# Antibody interface with an Actinomycetes carrier domain-containing protein

Target, a carrier domain-containing protein from Actinomycetes: MGTTTDPRSRIAALVSEATGGEVSAVDVLGGGSLMALGVDSLGLLRLVDALELEYGVEVELTAPGQRLDTVDDLVAIVARG

Starting antibody Fv, numbered sequentially along each chain: VH: QVQLQESGPGLVKPSETLSLTCTVSGFSHSFIIWHWVRQAPGKGLEWLGVILNIDNAVYNTPFTSRLTISVDTSKNQFSLKLSSVTAADTAVYYCARQRQATFDHWGQGTLVTVSS VL: EIVLTQSPDFQSVTPKEKVTITCRASQSVDIWFHWYQQKPDQSPKLLIKHTSESASGIPSRFSGSGSGTDFTLTINSLEAEDAATYYCQQSNSVFLTFGQGTKLEIK

The predicted pose of the binder on its target:
Amino acid sequence: MGTTTDPRSRIAALVSEATGGEVSAVDVLGGGSLMALGVDSLGLLRLVDALELEYGVEVELTAPGQRLDTVDDLVAIVARG
Amino acid sequence: QVQLQESGPGLVKPSETLSLTCTVSGFSHSFIIWHWVRQAPGKGLEWLGVILNIDNAVYNTPFTSRLTISVDTSKNQFSLKLSSVTAADTAVYYCARQRQATFDHWGQGTLVTVSS
Amino acid sequence: EIVLTQSPDFQSVTPKEKVTITCRASQSVDIWFHWYQQKPDQSPKLLIKHTSESASGIPSRFSGSGSGTDFTLTINSLEAEDAATYYCQQSNSVFLTFGQGTKLEIK
Repeated sequence: MGTTTDPRSRIAALVSEATGGEVSAVDVLGGGSLMALGVDSLGLLRLVDALELEYGVEVELTAPGQRLDTVDDLVAIVARG
Repeated sequence: QVQLQESGPGLVKPSETLSLTCTVSGFSHSFIIWHWVRQAPGKGLEWLGVILNIDNAVYNTPFTSRLTISVDTSKNQFSLKLSSVTAADTAVYYCARQRQATFDHWGQGTLVTVSS
Repeated sequence: EIVLTQSPDFQSVTPKEKVTITCRASQSVDIWFHWYQQKPDQSPKLLIKHTSESASGIPSRFSGSGSGTDFTLTINSLEAEDAATYYCQQSNSVFLTFGQGTKLEIK
């Protein structure tokens, strides 16, 4: 941490872009639920594709016991890949 | 070596429910977005829907009242139920994996005929 | 609904010819545009993703181009094995759609 290329900030930007900017990166960085912030089905599909393209990882939306609900959940997935 | 295999009855009577399962096998319990697509004989491809998570599926508009897509992660299975079928629902049904916004893996397809 | 209209519906072709298939979207789909090949009694196979990126294992004679609403699949020097039906597909909406298909047959 400590650079402008922080993964958490980049992932928050990707979430915002996936919603066409309807959900702000600042709100995503707050750590709240992505669904509660307004990320919809198209946003989720776009986000999955964006994460795969940028980080080369597959995002599991249906894994038992795994949460894909906050930006920190996404950071954890990217870090494992 | 991810493999997709559709299974279910090949013949369904009109007004009944068509029920199919897609079984995923191979190395990975990969966490892939799964779609259902069908193709009536001699016709083009028609997207039916996608499952996004256990509680969230998106259906093509004409099917919203008749179609249910679900997942059983403990069995690596995806299911399709289409109620109140007619002859127009006769088709080859495919499950397909989405990756990078595309369908890079398809099942072999299973023909379902709706007939008395 | 984003409607994709392919042209032509059918084309009889000779090996070694250059073949062009077009697809027009009813509204802009940005780069979220893809092409599939389907041979008789087989599942569709991804050819081109994101307008112009070849899928893994696809011969270099296949190329894609276009932007916005107008897209083209090109086969540079057709092979007999390329006889198939070709479908365009958009993923700019969560509601995915395919073109109606273009059937290529060998003369």

All structures and binding effects here were computed, and would need confirming by experiment.

## Around target Leu42 and Leu45

The first mutant had methionine in place of heavy-chain Ile33 and arginine in place of light-chain Asn92. The isoleucine had rested against target Leu45, Val48 and Leu61, while the asparagine grazed target Leu42 and Arg46. The pair was predicted to weaken binding and was dropped. No reliable pose emerged to explain why.

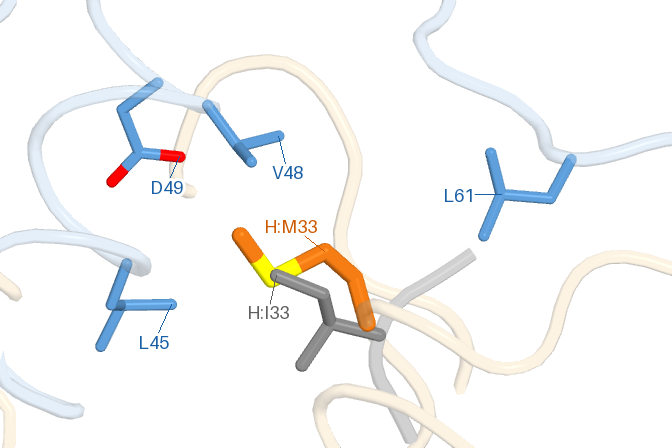
Methionine (orange) in place of heavy-chain Ile33 (gray), with target Leu45, Val48, Asp49 and Leu61 (blue). Here and below, any dashes link polar atoms that lie close in one sampled model; the text counts only contacts that most of the models share.

Tryptophan in place of light-chain Val94 enlarged a residue that lay against target Leu42. Predicted binding weakened, leaving the starting design as the incumbent. The mutant could not be placed with confidence, so crowding by the indole ring was only a possibility.

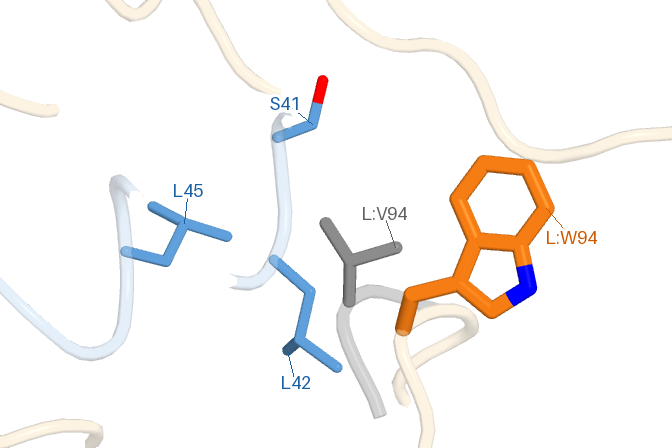
Tryptophan in place of light-chain Val94, overlaid on the earlier pose, with target Ser41, Leu42 and Leu45.

## CDR-H1 and CDR-H2

Arginine in place of heavy-chain His29, which had no stable target contact, came with histidine in place of heavy-chain Val58, which brushed target Ser41. Together they were predicted to strengthen binding, and the mutant became the incumbent. Heavy-chain His58 and Asn56 now hydrogen-bonded to target Ser41, although heavy-chain Gln98 lost its bond to target Asp49. The arginine found no lasting partner. Polar pairing with the serine plausibly helped, but neither edit was tested alone here.

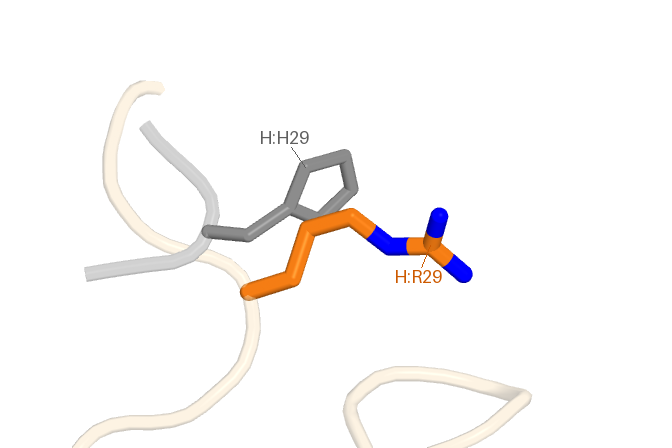
Arginine in place of heavy-chain His29, with no target residue near enough to draw.

Serine in place of heavy-chain Asn53 shortened a side chain in light contact with target Leu44, Leu61 and Leu68. This edit was predicted to weaken binding and was discarded. The serine only skimmed Leu61 and the pose shifted, suggesting that asparagine helped seat the loop.

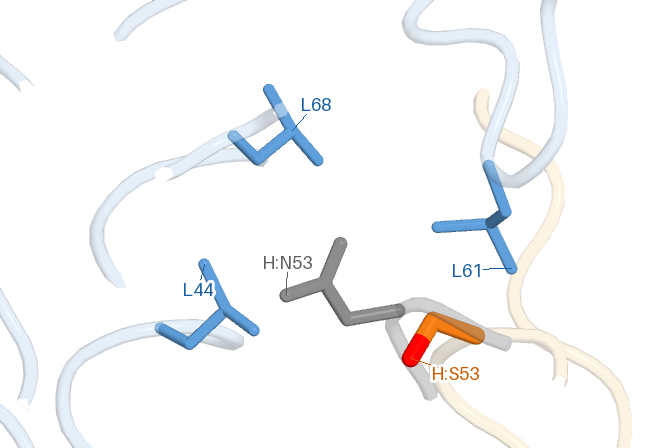
Serine in place of heavy-chain Asn53, with target Leu44, Leu61 and Leu68.

## The target's charged side chains

The next mutant combined three heavy-chain edits: glycine in place of Ser30, isoleucine in place of Leu52 and phenylalanine in place of Arg99. Ser30 had bonded backbone to backbone with target Leu61, Leu52 had packed against target Leu44 and Leu45, and Arg99 had formed salt bridges with target Glu52 and Glu58. Binding was predicted to strengthen, and all three were carried forward.

Glycine and isoleucine preserved their predecessors' contacts, while phenylalanine lay against both glutamates. Light-chain Trp32 and His50 gained contacts with target Asp49, and heavy-chain Asn53 gained a backbone hydrogen bond to target Arg67. Better overall fit may have outweighed the lost salt bridges, which often contribute little when exposed to water, but no single edit could be credited.

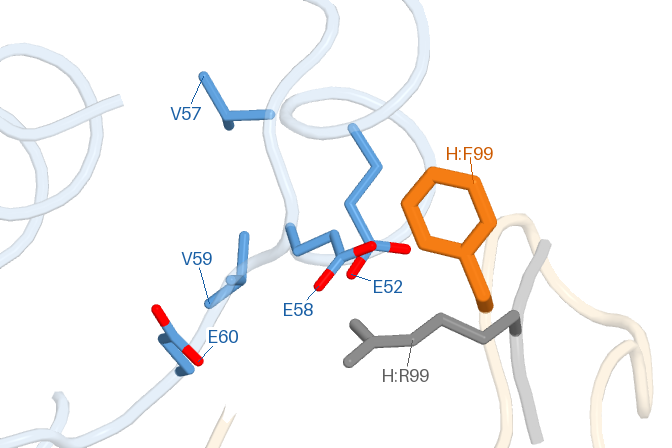
Phenylalanine in place of heavy-chain Arg99, with target Glu52, Val57, Glu58, Val59 and Glu60.

Glutamate in place of light-chain Asn92 altered a residue whose backbone now hydrogen-bonded to target Arg46. The edit was predicted to strengthen binding and joined the incumbent. That bond persisted, heavy-chain Asn53 traded its bond to target Arg67 for packing, and heavy-chain Arg29 settled against target Arg80 despite their like charges. A negative charge near target Arg46 may have helped, although no salt bridge appeared.

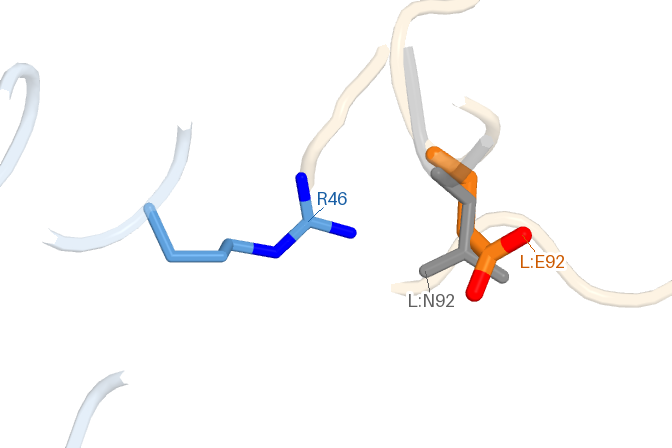
Glutamate in place of light-chain Asn92, with target Arg46.

Glutamate in place of heavy-chain Asp55 was paired with tryptophan in place of heavy-chain Gln100. The aspartate had formed a salt bridge with target Arg67; the glutamine had touched target Leu53 and bonded through its backbone to target Glu52. Predicted binding weakened sharply, and neither edit was kept. Without a trustworthy pose, the cause remained unclear.

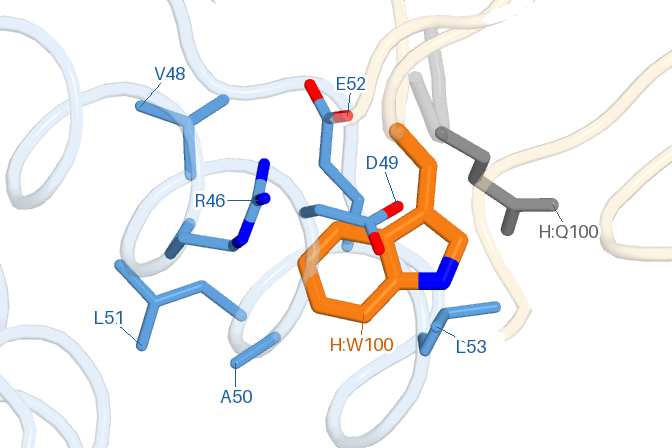
Tryptophan in place of heavy-chain Gln100, overlaid on the earlier pose, with target Arg46 and Val48 through Leu53.

Tryptophan in place of heavy-chain Phe99 enlarged the ring lying against target Glu52 and Glu58. It was predicted to weaken binding, so phenylalanine stayed. The indole kept both contacts and added a hydrogen bond to the backbone of target Val57, so the contacts did not explain the loss.

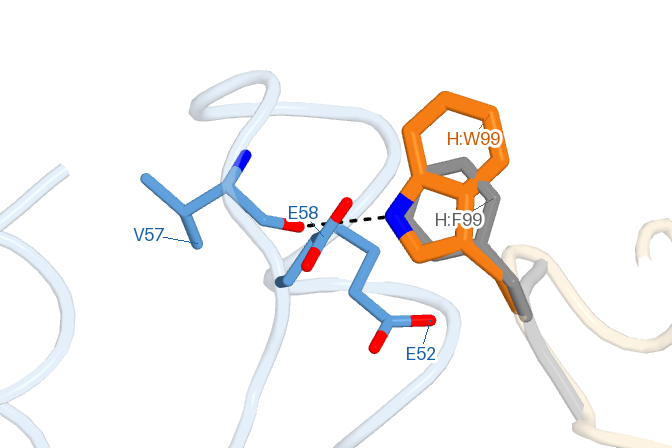
Tryptophan in place of heavy-chain Phe99, with target Glu52, Val57 and Glu58.

## The target's Val57–Leu68 loop and neighbouring helix

Serine in place of heavy-chain Asn53 was tried again, now that the asparagine packed against target Arg67 and Leu68 and hydrogen-bonded to the latter's backbone. The edit was predicted to weaken binding greatly and was rejected. Serine retained only the Leu68 packing, the pose moved, and heavy-chain Gly30 lost its bond to target Leu61. The shorter side chain probably could not anchor the loop.

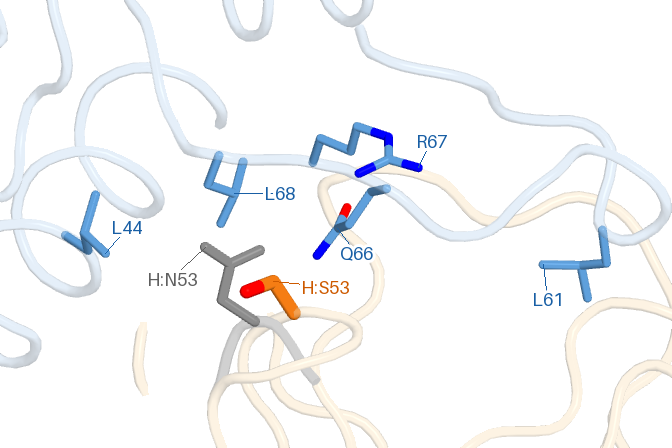
Serine in place of heavy-chain Asn53, with target Leu44, Leu61, Gln66, Arg67 and Leu68.

Another mutant had histidine in place of heavy-chain Gln100, the partner of target Glu52 and Leu53. Binding weakened in the prediction, and glutamine was retained. Histidine preserved those interactions and added packing against Glu52, leaving no evident reason for the decline.

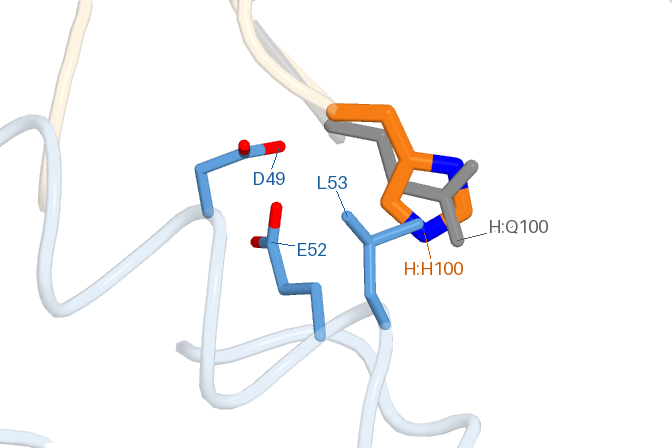
Histidine in place of heavy-chain Gln100, with target Asp49, Glu52 and Leu53.

Arginine in place of heavy-chain Ser28 and tyrosine in place of heavy-chain Gly30 accompanied tryptophan in place of light-chain Val94. The old residues had, respectively, grazed target Glu60, bonded to the backbone of target Leu61, and rested on target Ser41 and Leu42. The combination was predicted to weaken binding markedly, and the incumbent stood.

Arginine had no stable partner, tyrosine kept the backbone bond and lay along target Leu61 through Pro64, and tryptophan met target Leu42 and Leu45. The added bulk may have displaced neighbours, since heavy-chain Ile54 lost its packing with target Leu61, as did light-chain Trp32 with target Arg46.

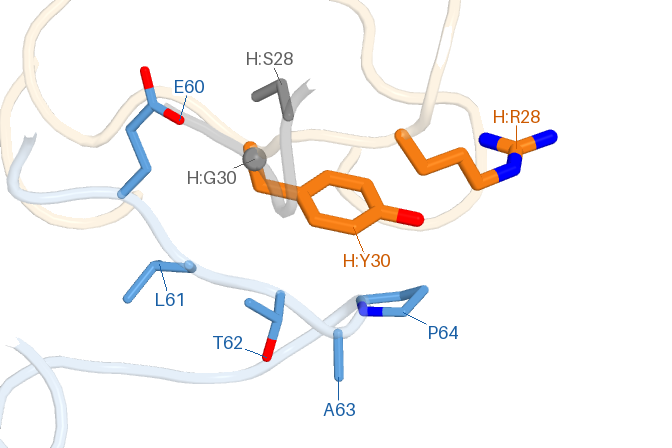
Tyrosine in place of heavy-chain Gly30 and arginine in place of heavy-chain Ser28, with target Glu60 through Pro64.

Two reversions, arginine in place of heavy-chain Phe99 and asparagine in place of light-chain Glu92, came with leucine in place of light-chain Ser54. Phenylalanine had contacted target Glu52 and Glu58, glutamate had bonded to target Arg46, and serine had no regular partner. This mutant was predicted to weaken binding substantially and was set aside. Arginine recovered its salt bridges, but asparagine merely brushed target Leu42 and Arg46. Undoing earlier gains was a plausible cause, though the edits' effects could not be separated.

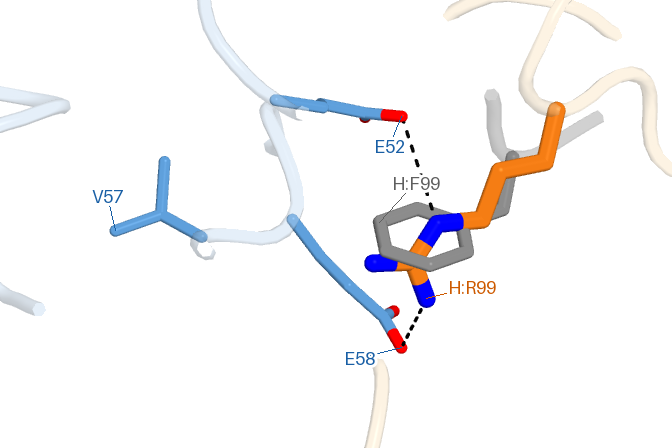
Arginine in place of heavy-chain Phe99, with target Glu52, Val57 and Glu58.

Serine went in place of both heavy-chain Arg29 and Asn53. The arginine had touched target Arg80 and bonded through its backbone to target Glu60, while the asparagine held target Arg67 and Leu68. A large weakening of binding was predicted, and both edits were dropped. Heavy-chain Ser29 made no lasting contact, Ser53 only skimmed target Thr62, and the backbone bond to target Leu61 disappeared. Losing the asparagine may have sufficed, given its earlier effect alone.

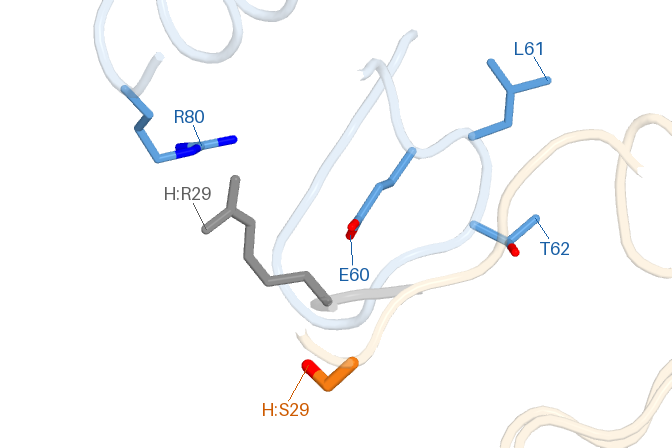
Serine in place of heavy-chain Arg29, with target Glu60, Leu61, Thr62 and Arg80.

Next came methionine in place of both heavy-chain Ile32 and light-chain Glu92, with serine in place of heavy-chain Asp55. Isoleucine had packed against target Val59 and Leu68, glutamate had bonded to target Arg46, and aspartate had paired with target Arg67. The edits were predicted to weaken binding greatly, and none was kept. Heavy-chain Met32 touched target Leu44 and Val59, and light-chain Met92 retained the backbone bond, but the salt bridge vanished. Removing acids near both target arginines probably contributed.

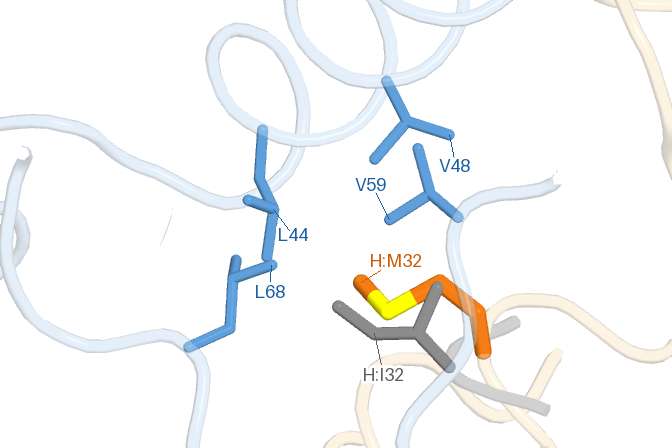
Methionine in place of heavy-chain Ile32, with target Leu44, Val48, Val59 and Leu68.

Phenylalanine in place of heavy-chain Asn53 and serine in place of heavy-chain Asp55 changed the polar partners of target Leu68 and Arg67. Predicted binding weakened steeply, leaving the incumbent unchanged. The ring nestled among target Leu44, Val48 and Leu68, while serine had no steady partner. Hydrophobic packing apparently could not make up for the hydrogen bond and salt bridge.

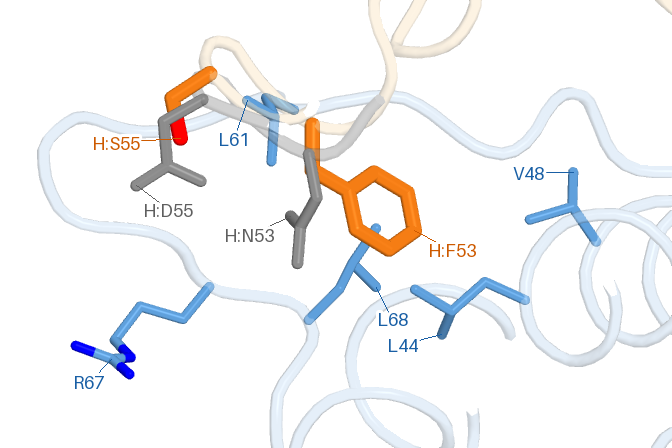
Phenylalanine in place of heavy-chain Asn53 and serine in place of heavy-chain Asp55, with target Leu44, Val48, Leu61, Arg67 and Leu68.

Tryptophan in place of both heavy-chain Arg29 and Asn53 was combined with histidine in place of heavy-chain Ala101. Arginine had contacted target Glu60 and Arg80, asparagine target Arg67 and Leu68, and alanine target Asp49. The set was predicted to weaken binding severely and was discarded. Heavy-chain Trp29 lay along target Thr62 through Pro64, Trp53 met target Leu61, and histidine kept alanine's contacts. Heavy-chain Ile54 lost its packing with target Leu61 and Arg67, suggesting a disturbed CDR-H2.

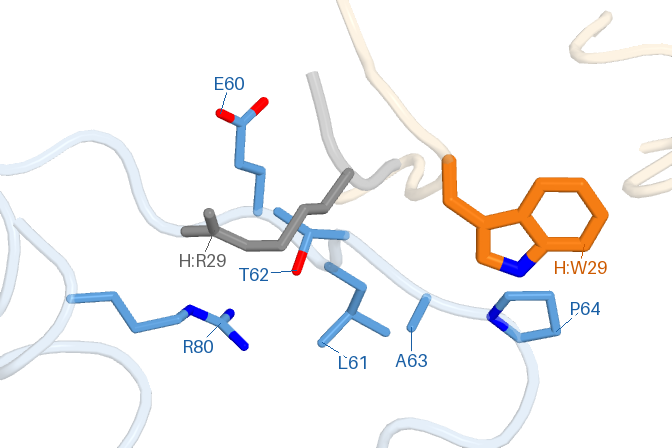
Tryptophan in place of heavy-chain Arg29, with target Glu60 through Pro64 and Arg80.

Tyrosine in place of heavy-chain Phe99, which lay against target Glu52 and Glu58, came with histidine in place of light-chain Ser91, whose backbone bonded to target Arg46. Binding was predicted to weaken, so neither was adopted. Tyrosine additionally reached target Val57, while histidine exchanged the Arg46 bond for packing against target Leu45. Light-chain His50 also lost its bond to target Asp49, and these polar losses may have outweighed the new contacts.

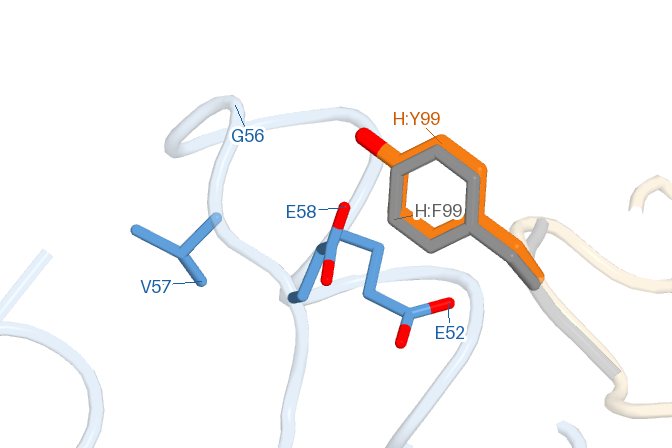
Tyrosine in place of heavy-chain Phe99, with target Glu52, Gly56, Val57 and Glu58.

Histidine in place of heavy-chain Arg29, the neighbour of target Glu60 and Arg80, restored the starting residue. It was predicted to leave binding about the same, and the incumbent stayed. Histidine kept the backbone bond, packed along target Glu60 through Pro64 and hydrogen-bonded to target Arg80. The tie hinted that heavy-chain His58 had mattered more than arginine in their earlier joint gain, although the background had since changed.

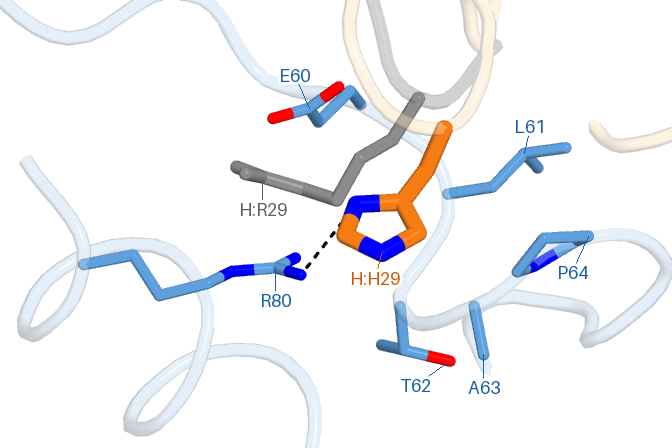
Histidine in place of heavy-chain Arg29, with target Glu60 through Pro64 and Arg80.

## The whole interface

The best design carried heavy-chain Arg29, Gly30, Ile52, His58 and Phe99, plus light-chain Glu92. Together these edits were predicted to strengthen binding greatly over the start.

Its sequence was: VH: QVQLQESGPGLVKPSETLSLTCTVSGFSRGFIIWHWVRQAPGKGLEWLGVIINIDNAHYNTPFTSRLTISVDTSKNQFSLKLSSVTAADTAVYYCARQFQATFDHWGQGTLVTVSS VL: EIVLTQSPDFQSVTPKEKVTITCRASQSVDIWFHWYQQKPDQSPKLLIKHTSESASGIPSRFSGSGSGTDFTLTINSLEAEDAATYYCQQSESVFLTFGQGTKLEIK

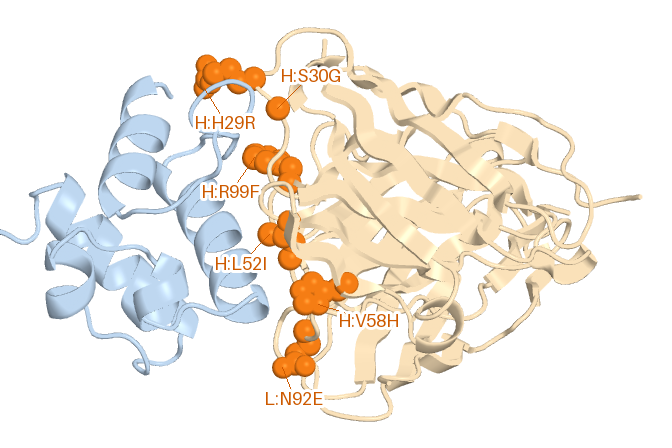
The final complex, with the target pale blue, the binder pale orange and side chains that differ from the start as orange spheres.

The predictions favored aliphatic side chains at heavy-chain 32, 33 and 52 against target Leu44, Leu45, Val48, Val59 and Leu68, supported by well-placed polar groups. Single edits gave the clearest support for heavy-chain Asn53 at the backbone of target Leu68, heavy-chain Phe99 against target Glu52 and Glu58, heavy-chain Gln100 beside target Leu53, and acidic light-chain Glu92 near target Arg46. Evidence for heavy-chain Asp55 opposite target Arg67, His58 at target Ser41 and a small residue at heavy-chain 30 came only from combined edits. Heavy-chain 29 accepted arginine or histidine.

The predictions disfavored serine at heavy-chain 53, histidine at heavy-chain 100, and tryptophan at heavy-chain 99 or light-chain 94. Larger rings often added contacts without improving predicted binding.